The target is the ATP-dependent Clp protease adapter protein ClpS from Actinomycetota.

Target sequence: MASVKPLRRSSTKSDVASETTVVTQRPWHVVVWNDPVTPMKVVVVVFKKVFGYSNNKCTQLMLSVHHDGRAVVWSGQRERAESYCVKLQVAGLQSTVEQDS

Starting antibody Fv, numbered sequentially along each chain: VH: EVTLKESGPALVKPTQTLTLTCTFSGFSLSTSSGHAGWIRQPPGKALEWLANIFWNDIKVYNPSLKNRLTISKDTSKNQVVLTMTNMDPVDTATYYCARDRMRFFDVWGQGTMVTVSS VL: DIQMTQSPSSLSASVGDRVTITCLASEDEVRIVAWYQQKPGKAPKLLIYAANKLESGVPSRFSGSGSGTDYTLTISSLQPEDFATYYCQQADSLPLTFGGGTKVEIK

Here is the predicted structure of the unmutated complex.
């Protein structure tokens, strides 16, 4: 082009980035249920290994499972929720996947 | 009000099998909260957990007594039953049934004293 | 198995005294602990669950605290009806185990 400065299309980059970050409206939840036999220490270790959460967060989730009978331990896209659920089940925990109605 | 009542023999001879029944009143064992356990206490001594049975019929036993204990429930009679084989004088104790709430015992029966002697 | 070691095994106290009973777990990171009161000839009664939560109907002079291996039951101002034996119980893993008990007697 003969003119001085090329027009930078920053709006195109910004628009594409914004539109590619669409949030899932109905996330899938990975749930862990209280079970009467698993040691509470094992529950904390499994949460740390599967999710990489802090010790404090893993402990609070374990306490929620114990006090409330269940806790949502992860939320997001279906494929990943199903993968986490399988990992929790392989580790010996009672886990299911559910979606908000 | 929830109450529990143990019933069974007060005297058992060595080698005999003890059967204890716990009857629940004011609470249904058929609910998803229908968990129960048995705990014993020798005279003047500490409490010892024996077994639990859960609403979904999962059963757990004290491993030191596992081969001697059987726990079951009859939800139609609202009862939990403990059977303990090969009784010995060291098994002399007060036997309690209790409702299990998240691995704690929030309601206890009055207890039944079982003496094992010739 | 997790062993719960209670201390003291007995103590003498007067009405109005602050009483402290300790339970030591044989393993670290025991987090789920209960406390029971037992009067002579009676069944145990749940006082504290989950280490520090007061059971419904239990007077507020009872409190529980602790973490790791060390758990404590405190009676802030001892009353005549509090002379009893107290037991801790861990619920972190099976088998469920109780402490040896602490008898609180009138001085």
């Amino acid at each position: 082009m003969a003119s001085v400065k090329p027009l930078r299309r920053s709006s195109t980059k910004s628009d594409v980035a914004s539109e590619t970050t669409v949030v899932t409206q109905r996330p899938w939840h990975v749930v862990v249920w209280n079970d009467p036999v698993t040691p509470m220490k094992v529950v904390v270790v499994v949460f740390k290994k599967v999710f990489g959460y802090s010790n404090n967060k893993c402990t609070q989730l374990m306490l929620s499972v114990h006090h409330d009978g269940r806790a949502v331990v992860w939320s997001g896209q279906r494929e990943r929720a199903e993968s986490y659920c399988v990992k929790l089940q392989v580790a010996g925990l009672q886990s299911t996947v559910e979606q908000d109605s | 009000e929830v109450t529990l009542k143990e019933s069974g023999p007060a005297l058992v001879k060595p080698t005999q099998t003890l059967t204890l029944t716990c009857t629940f009143s004011g609470f249904s064992l058929s609910t998803s909260s229908g968990h129960a356990g048995w705990i014993r206490q020798p005279p003047g001594k500490a409490l010892e957990w024996l077994a639990n049975i859960f609403w979904n019929d999962i059963k757990v036993y004290n491993p030191s007594l596992k081969n001697r204990l059987t726990i079951s429930k009859d939800t139609s009679k609202n009862q939990v039953v403990l059977t303990m084989t090969n009784m010995d004088p060291v098994d002399t104790a007060t036997y309690y049934c209790a409702r299990d709430r998240m691995r704690f015992f929030d309601v206890w029966g009055q207890g039944t004293m079982v003496t094992v002697s010739s | 198995d997790i062993q719960m070691t209670q201390s003291p095994s007995s103590l003498s106290a007067s009405v109005g005294d602050r009483v402290t009973i300790t339970c030591l777990a044989s393993e670290d990171e025991v987090r789920i602990v209960a406390w029971y009161q037992q009067k002579p000839g009676k069944a145990p009664k749940l006082l504290i669950y989950a280490a520090n939560k007061l059971e419904s109907g239990v007077p507020s002079r009872f409190s529980g605290s602790g973490s790791g291996t060390d758990y404590t039951l405190t009676i802030s101002s001892l009353q005549p009806e509090d002379f009893a034996t107290y037991y801790c119980q861990q619920a972190d893993s099976l088998p469920l185990t109780f402490g040896g008990g602490t008898k609180v007697e009138i001085k």

All structures and binding outcomes here are computational predictions, and none has been measured.

## Variant 1: Substitutions across three loops

What happens when the starting design receives VH Met102His + VL Glu27Tyr + VL Val30Glu + VL Leu94Trp?

Prediction: The variant is predicted to bind worse. In the starting design, VH Met102 in CDR-H3 packs against ClpS His66 and Gly69, VL Glu27 in CDR-L1 forms a salt bridge with ClpS Lys41, and VL Val30 grazes that lysine. VL Leu94 in CDR-L3 rests on ClpS Val37. The variant cannot be placed reliably on the target, and no single substitution can be blamed. The start remains the working design.

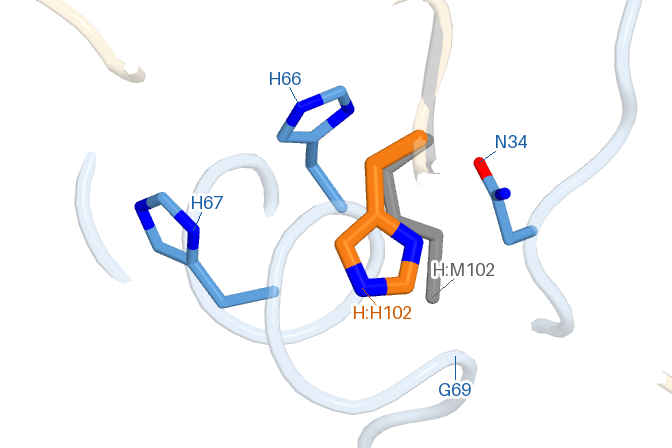
VH Met102His overlaid on the earlier pose, with the old side chain gray, the new one orange, and ClpS Asn34, His66, His67 and Gly69 blue. In every panel, a dashed line is a polar contact in that particular model; the description keeps to bonds found in a majority of the models.

## Variant 2: Phenylalanine at VH 60

How does CDR-H2 respond to an aromatic ring, introduced by VH Val60Phe?

Prediction: The predicted effect is negative. Valine only brushes ClpS Val37, and with phenylalanine no dependable binding pose emerges. A light contact need not mean spare room, and the ring may crowd its surroundings. Valine stays.

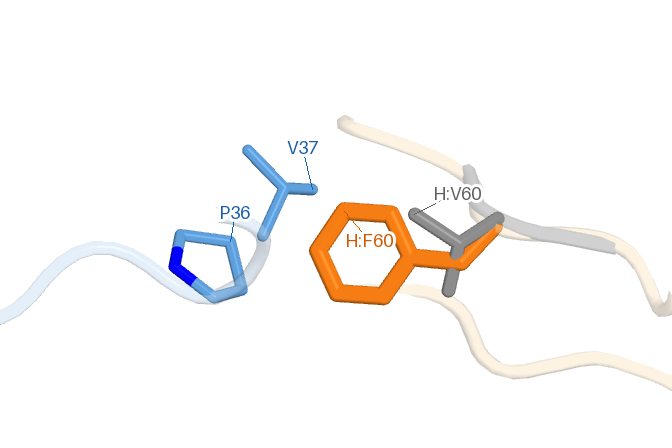
VH Val60Phe overlaid on the earlier pose, beside ClpS Pro36 and Val37.

## Variant 3: Phenylalanine at VL 91

What does the same ring do in CDR-L3, as VL Ala91Phe?

Prediction: This variant is also predicted to bind worse. Alanine makes marginal contact with ClpS Met40. Aromatic rings often pair well with methionine, but this complex cannot be modelled with confidence, so a shortage of space is only a possible explanation. Alanine is retained.

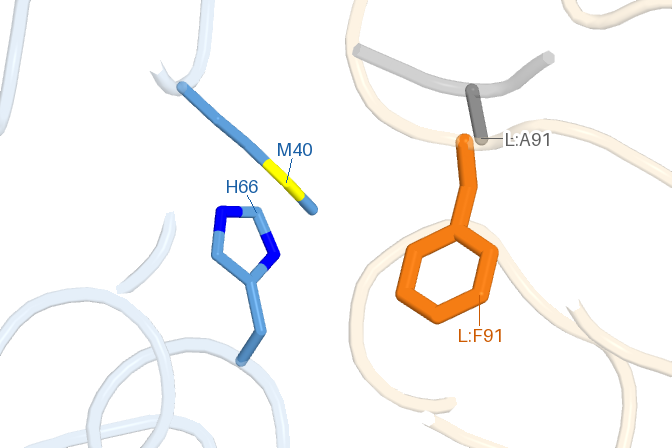
VL Ala91Phe with ClpS Met40 and His66.

## Variant 4: Threonine at VL 53

Does a shorter, uncharged side chain in CDR-L2, VL Lys53Thr, help or hurt?

Prediction: The predicted effect is positive. Lysine lies against ClpS His67, whereas threonine hardly reaches it. No new interaction appears, so the contacts do not explain the gain. VL Thr53 enters the working design.

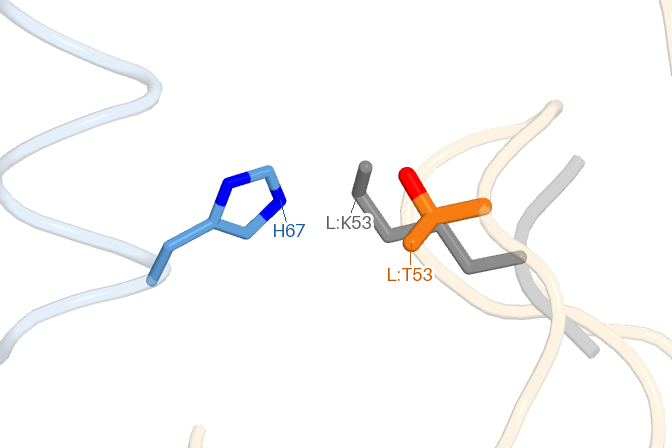
VL Lys53Thr beside ClpS His67.

## Variant 5: Valine at VL 32

How much does removing one carbon from CDR-L1, through VL Ile32Val, matter?

Prediction: The variant is predicted to bind far better. Both side chains pack against ClpS Met40, Met62 and His66, a largely nonpolar helical surface. The differences arise elsewhere: VH Arg103 now meets ClpS Met40, VL Arg31 reaches ClpS Val44, and VL Asp92 gains a salt bridge with ClpS Lys41. Valine plausibly preserves the hydrophobic fit while letting neighbouring residues settle closer. It is carried forward.

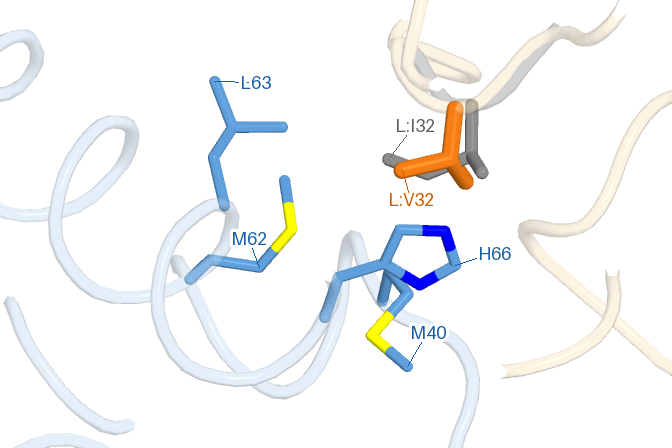
VL Ile32Val among ClpS Met40, Met62, Leu63 and His66.

## Variant 6: Loops and framework together

What follows from VH Arg103Asn + VL Val32Pro + VL Tyr49Ile + VL Asp92Glu?

Prediction: The predicted effect is strongly negative, and the set is dropped. In the working design, VH Arg103 hydrogen-bonds to the backbone of ClpS Asp35 and Thr38, and VL Val32 sits on the target's methionine patch. Framework residue VL Tyr49 hydrogen-bonds to ClpS His67, while VL Asp92 engages ClpS Met40 and Lys41. The variant has no trustworthy pose. Asparagine lacks arginine's reach, proline constrains the backbone, isoleucine has no hydroxyl and glutamate shifts the charge outward, so any of them could contribute.

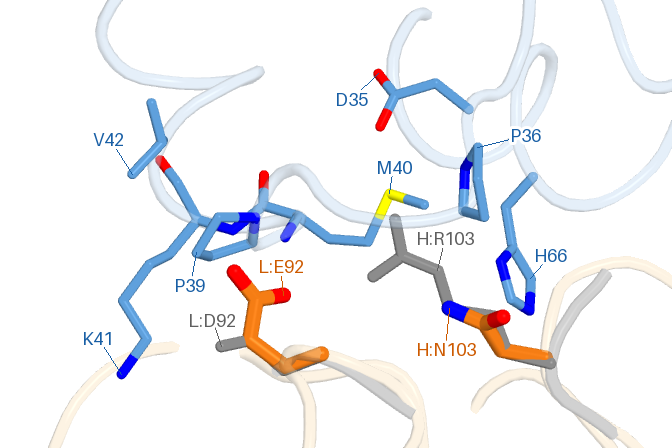
VL Asp92Glu and VH Arg103Asn overlaid on the earlier pose, with ClpS residues including Asp35, Met40 and Lys41.

## Variant 7: VH tyrosines with CDR-L1 substitutions

How does VH Phe54Tyr + VH Met102Tyr + VL Glu29Leu + VL Arg31Lys compare with the working design?

Prediction: It is predicted to bind worse and is set aside. VH Tyr54 keeps the packing on ClpS Pro36. VH Tyr102 retains the backbone hydrogen bond to ClpS His66 and trades contact with ClpS Asn34 for His67 and Asp68. VH Arg103 and VL Val30 also gain contacts. However, VL Leu29 loses a faint contact with ClpS Lys41, and VL Lys31 gives up arginine's packing on ClpS Val44 and Met62. New contacts do not guarantee improvement, and the cost cannot be traced to one substitution.

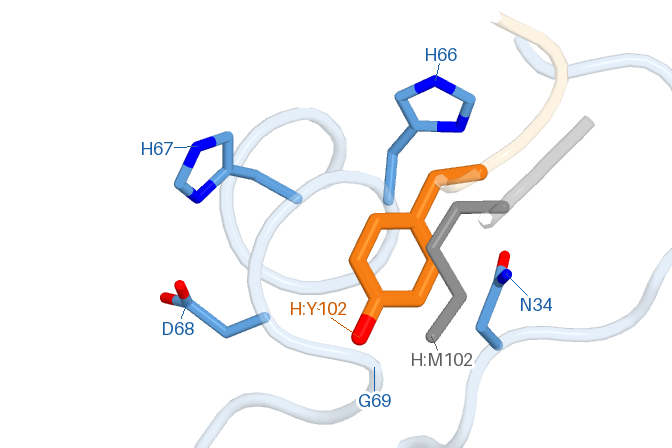
VH Met102Tyr with ClpS Asn34, His66, His67, Asp68 and Gly69.

## Variant 8: Phenylalanine at VL 28

What if an acidic CDR-L1 residue becomes aromatic, as in VL Asp28Phe?

Prediction: The variant is predicted to bind far worse. Either residue hydrogen-bonds to ClpS Lys41 through its own backbone, and VH Met102 even gains packing on ClpS His67. These contacts leave the large decline unexplained. The working design is unchanged.

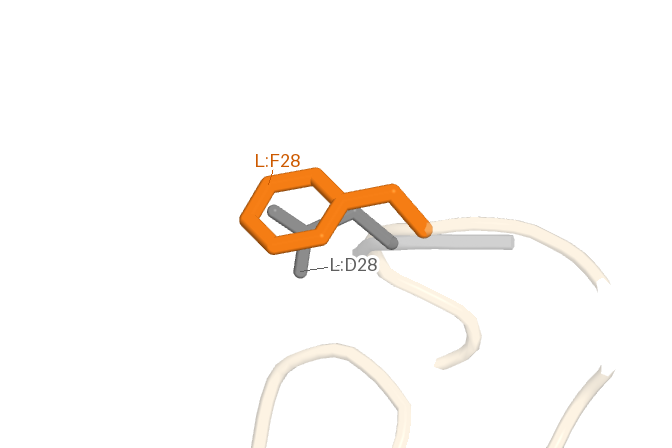
VL Asp28Phe, with no ClpS residue near enough to be drawn.

## Variant 9: CDR-L1 and CDR-L2 together

How does that substitution fare in company, as VL Asp28Phe + VL Glu29Ile + VL Arg31Leu + VL Thr53Lys?

Prediction: The combination is predicted to bind better and becomes the working design, restoring VL Lys53. VL Phe28 keeps the backbone bond to ClpS Lys41, while VL Ile29 and Lys53 make no lasting target contact. VL Leu31 merely skims ClpS Thr59, where arginine had packed on ClpS Val44 and Met62.

Elsewhere, VL Val30 gains packing on ClpS Met40, and VH Arg103 on ClpS Pro36. VH Met102 picks up ClpS His67 but loses ClpS Asn34, Gly69 and its backbone bond to His66. The more hydrophobic CDR-L1 may seat differently. Credit belongs to the whole set, which shows that a substitution unfavourable alone can be part of a favourable combination.

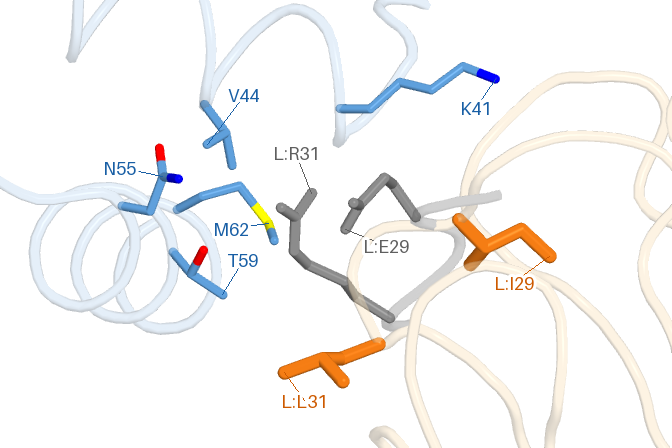
VL Arg31Leu and VL Glu29Ile with ClpS Lys41, Val44, Asn55, Thr59 and Met62.

## Variant 10: Proline at VL 94

What comes of placing a rigid residue in CDR-L3 with VL Leu94Pro?

Prediction: The predicted effect is about neutral. Leucine lightly touches ClpS Pro36 and Val37, and proline packs more closely on that valine. VH Val60, VL Asp92 and VL Ser93 gain contacts, but VL Val30 loses its packing on ClpS Met40. These shifts may offset each other, and leucine stays.

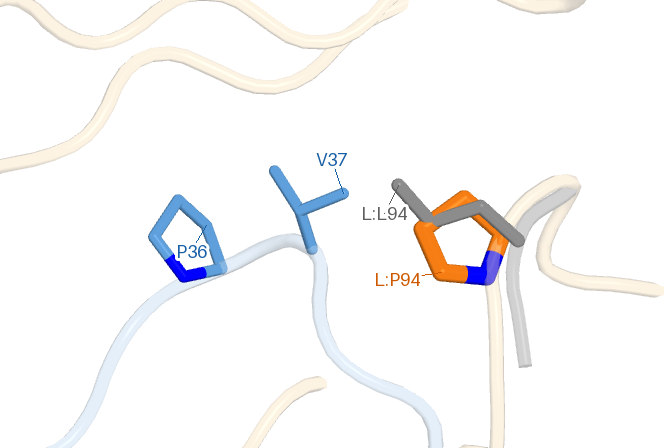
VL Leu94Pro beside ClpS Pro36 and Val37.

## Variant 11: Tryptophan at VH 103

What happens when CDR-H3 exchanges one large side chain for another through VH Arg103Trp?

Prediction: The variant is predicted to bind far worse, so arginine is kept. Besides hydrogen-bonding to the backbone of ClpS Asp35 and Thr38, arginine lies against ClpS Pro36 and Met40. Tryptophan yields no reliable pose. Its rigid ring system, with a single hydrogen-bond donor, probably cannot replace a guanidinium group that spans separate backbone carbonyls.

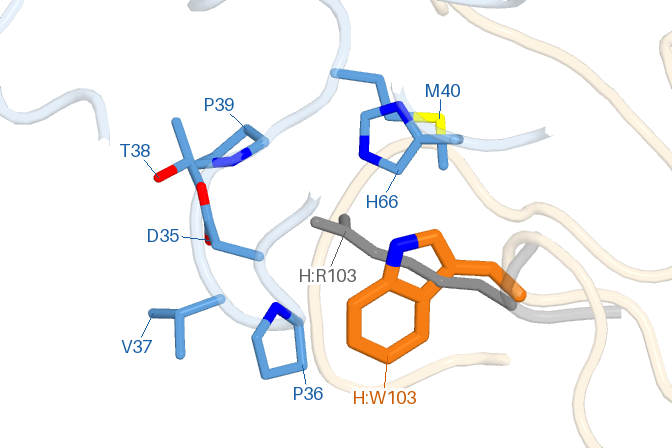
VH Arg103Trp overlaid on the earlier pose, with ClpS Asp35 through Met40 and His66.

## Variant 12: Leucine at VH 60

Which way does a modest aliphatic extension, VH Val60Leu, move the design?

Prediction: The predicted effect is strongly negative. Leucine packs on ClpS Pro36, which valine only grazes, and VH Met102 gains contact with ClpS Leu63. Yet VH Phe54 loses ClpS Asn34 and Asp35, and VH Arg103 loses ClpS Pro36. Together with the phenylalanine variant here, this suggests that added bulk disturbs the fit against the target loop. Valine remains.

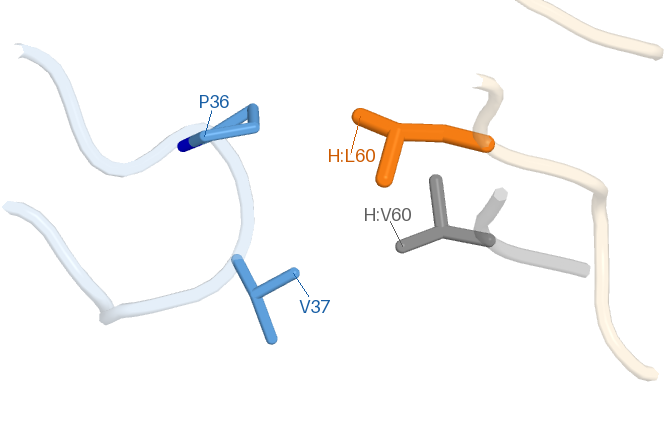
VH Val60Leu next to ClpS Pro36 and Val37.

## Variant 13: Isoleucine at VL 94

Does moving a side chain's branch point, with VL Leu94Ile, change anything?

Prediction: The variant is predicted to bind about as well as the working design. Both isomers skim ClpS Pro36 and Val37, as befits their similar size and hydrophobicity. VH Val60 gains packing on ClpS Pro36 without a clear benefit, and leucine is retained.

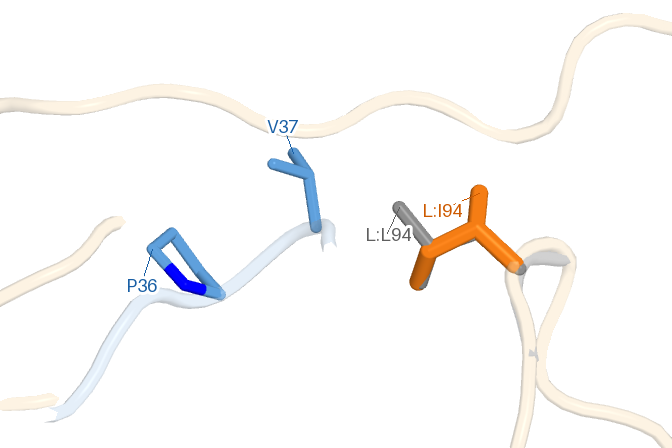
VL Leu94Ile with ClpS Pro36 and Val37.

## Variant 14: Tyrosine at VH 103

How does a hydroxyl-bearing ring perform in CDR-H3, as VH Arg103Tyr?

Prediction: A large negative effect is predicted, and arginine stays. As with tryptophan, the complex has no convincing pose. A lone hydroxyl on a neutral ring seems unable to reproduce arginine's bonds to the backbone of ClpS Asp35 and Thr38.

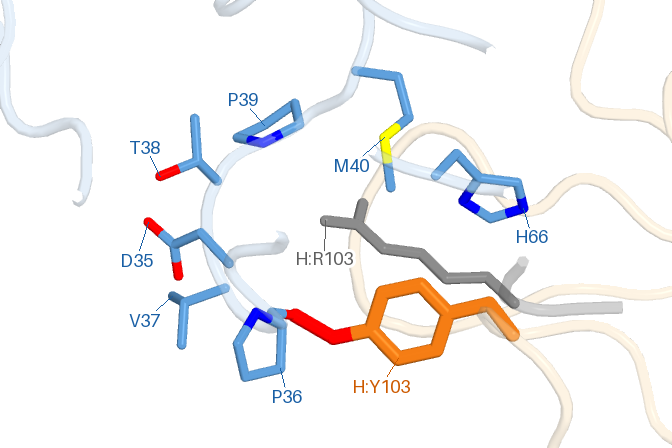
VH Arg103Tyr with ClpS Asp35 through Met40 and His66.

## Variant 15: Tryptophan at VL 27

What is the result of trading charge for aromatic surface in CDR-L1 with VL Glu27Trp?

Prediction: Predicted binding is essentially unchanged. Glutamate's salt bridge with ClpS Lys41 gives way to a glancing contact. Meanwhile VL Phe28 packs against that lysine and VL Ser93 hydrogen-bonds to it, which may compensate. The working design keeps glutamate.

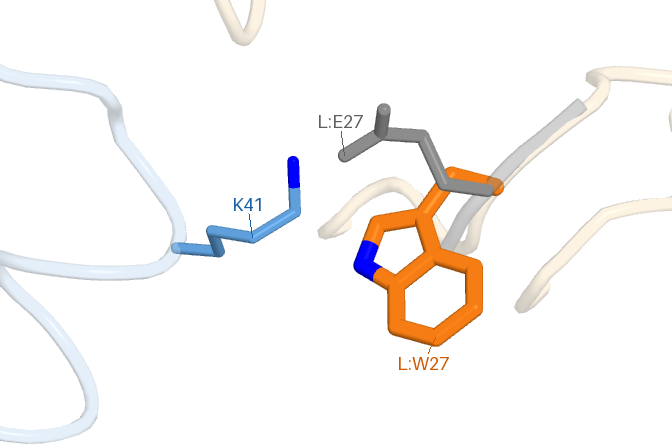
VL Glu27Trp beside ClpS Lys41.

## Variant 16: Tyrosine at VL 94

What does a polar aromatic residue bring to CDR-L3, through VL Leu94Tyr?

Prediction: The variant is predicted to bind far worse and is not kept. Where leucine makes light contact, tyrosine hydrogen-bonds to the backbone of ClpS Pro36 and packs on ClpS Val37. VH Arg103 also gains a bond to that backbone, and VL Leu31 packs on ClpS Thr59. However, VH Phe54 loses its packing on ClpS Asn34 and Asp35, and VH Arg103 its packing on ClpS Pro36. The same losses accompany VH Val60Leu, suggesting that bulk beside this loop displaces more useful contacts.

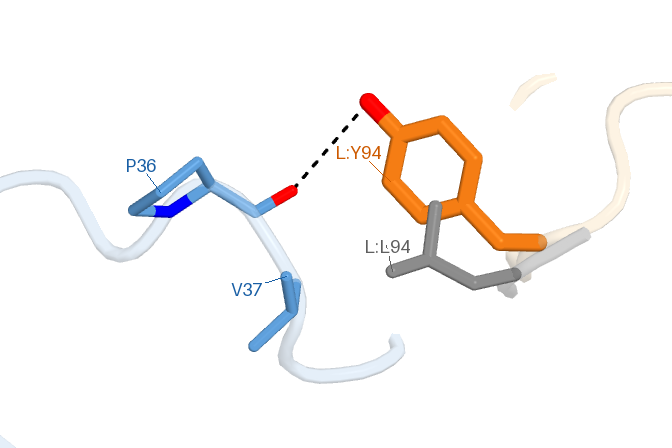
VL Leu94Tyr next to ClpS Pro36 and Val37.

## What ClpS wants from a binder

The best design overall is variant 9, which is predicted to bind far better than the start and has a confidently modelled interface. It carries VL Asp28Phe + VL Glu29Ile + VL Arg31Leu + VL Ile32Val.

Final sequence: VH: EVTLKESGPALVKPTQTLTLTCTFSGFSLSTSSGHAGWIRQPPGKALEWLANIFWNDIKVYNPSLKNRLTISKDTSKNQVVLTMTNMDPVDTATYYCARDRMRFFDVWGQGTMVTVSS VL: DIQMTQSPSSLSASVGDRVTITCLASEFIVLVVAWYQQKPGKAPKLLIYAANKLESGVPSRFSGSGSGTDYTLTISSLQPEDFATYYCQQADSLPLTFGGGTKVEIK

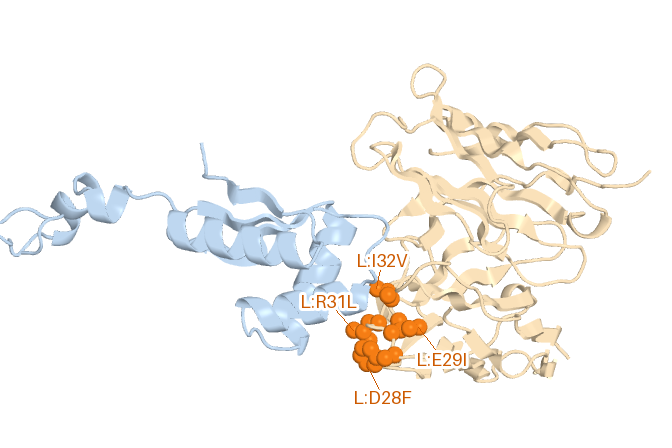
The whole final complex, with ClpS pale blue, the Fv pale orange and side chains that differ from the start as orange spheres.

Along the ClpS loop from Asn34 to Thr38, the predictions favor arginine at VH 103 to hydrogen-bond with the backbone, supported by packing from VH Phe54 and Ile58. They prefer a small valine at VH 60 and accept leucine, isoleucine or proline at VL 94.

On the helices, they favor compact hydrophobic residues: VL Val32 against ClpS Met40, and VL Val30 against ClpS Met40, Lys41, Val44 and Met62. VH Met102 covers ClpS His66 and His67. Acidic VL Asp92 pairs with ClpS Lys41 and bonds to the adjacent backbone, whereas the salt bridge from VL Glu27 appears replaceable.

The predictions argue against aromatic replacements for VH Arg103, larger residues at VH 60, phenylalanine at VL 91 and tyrosine at VL 94. They favor VL Phe28 only with its accompanying substitutions, so each new side chain is best judged by what happens across the whole interface.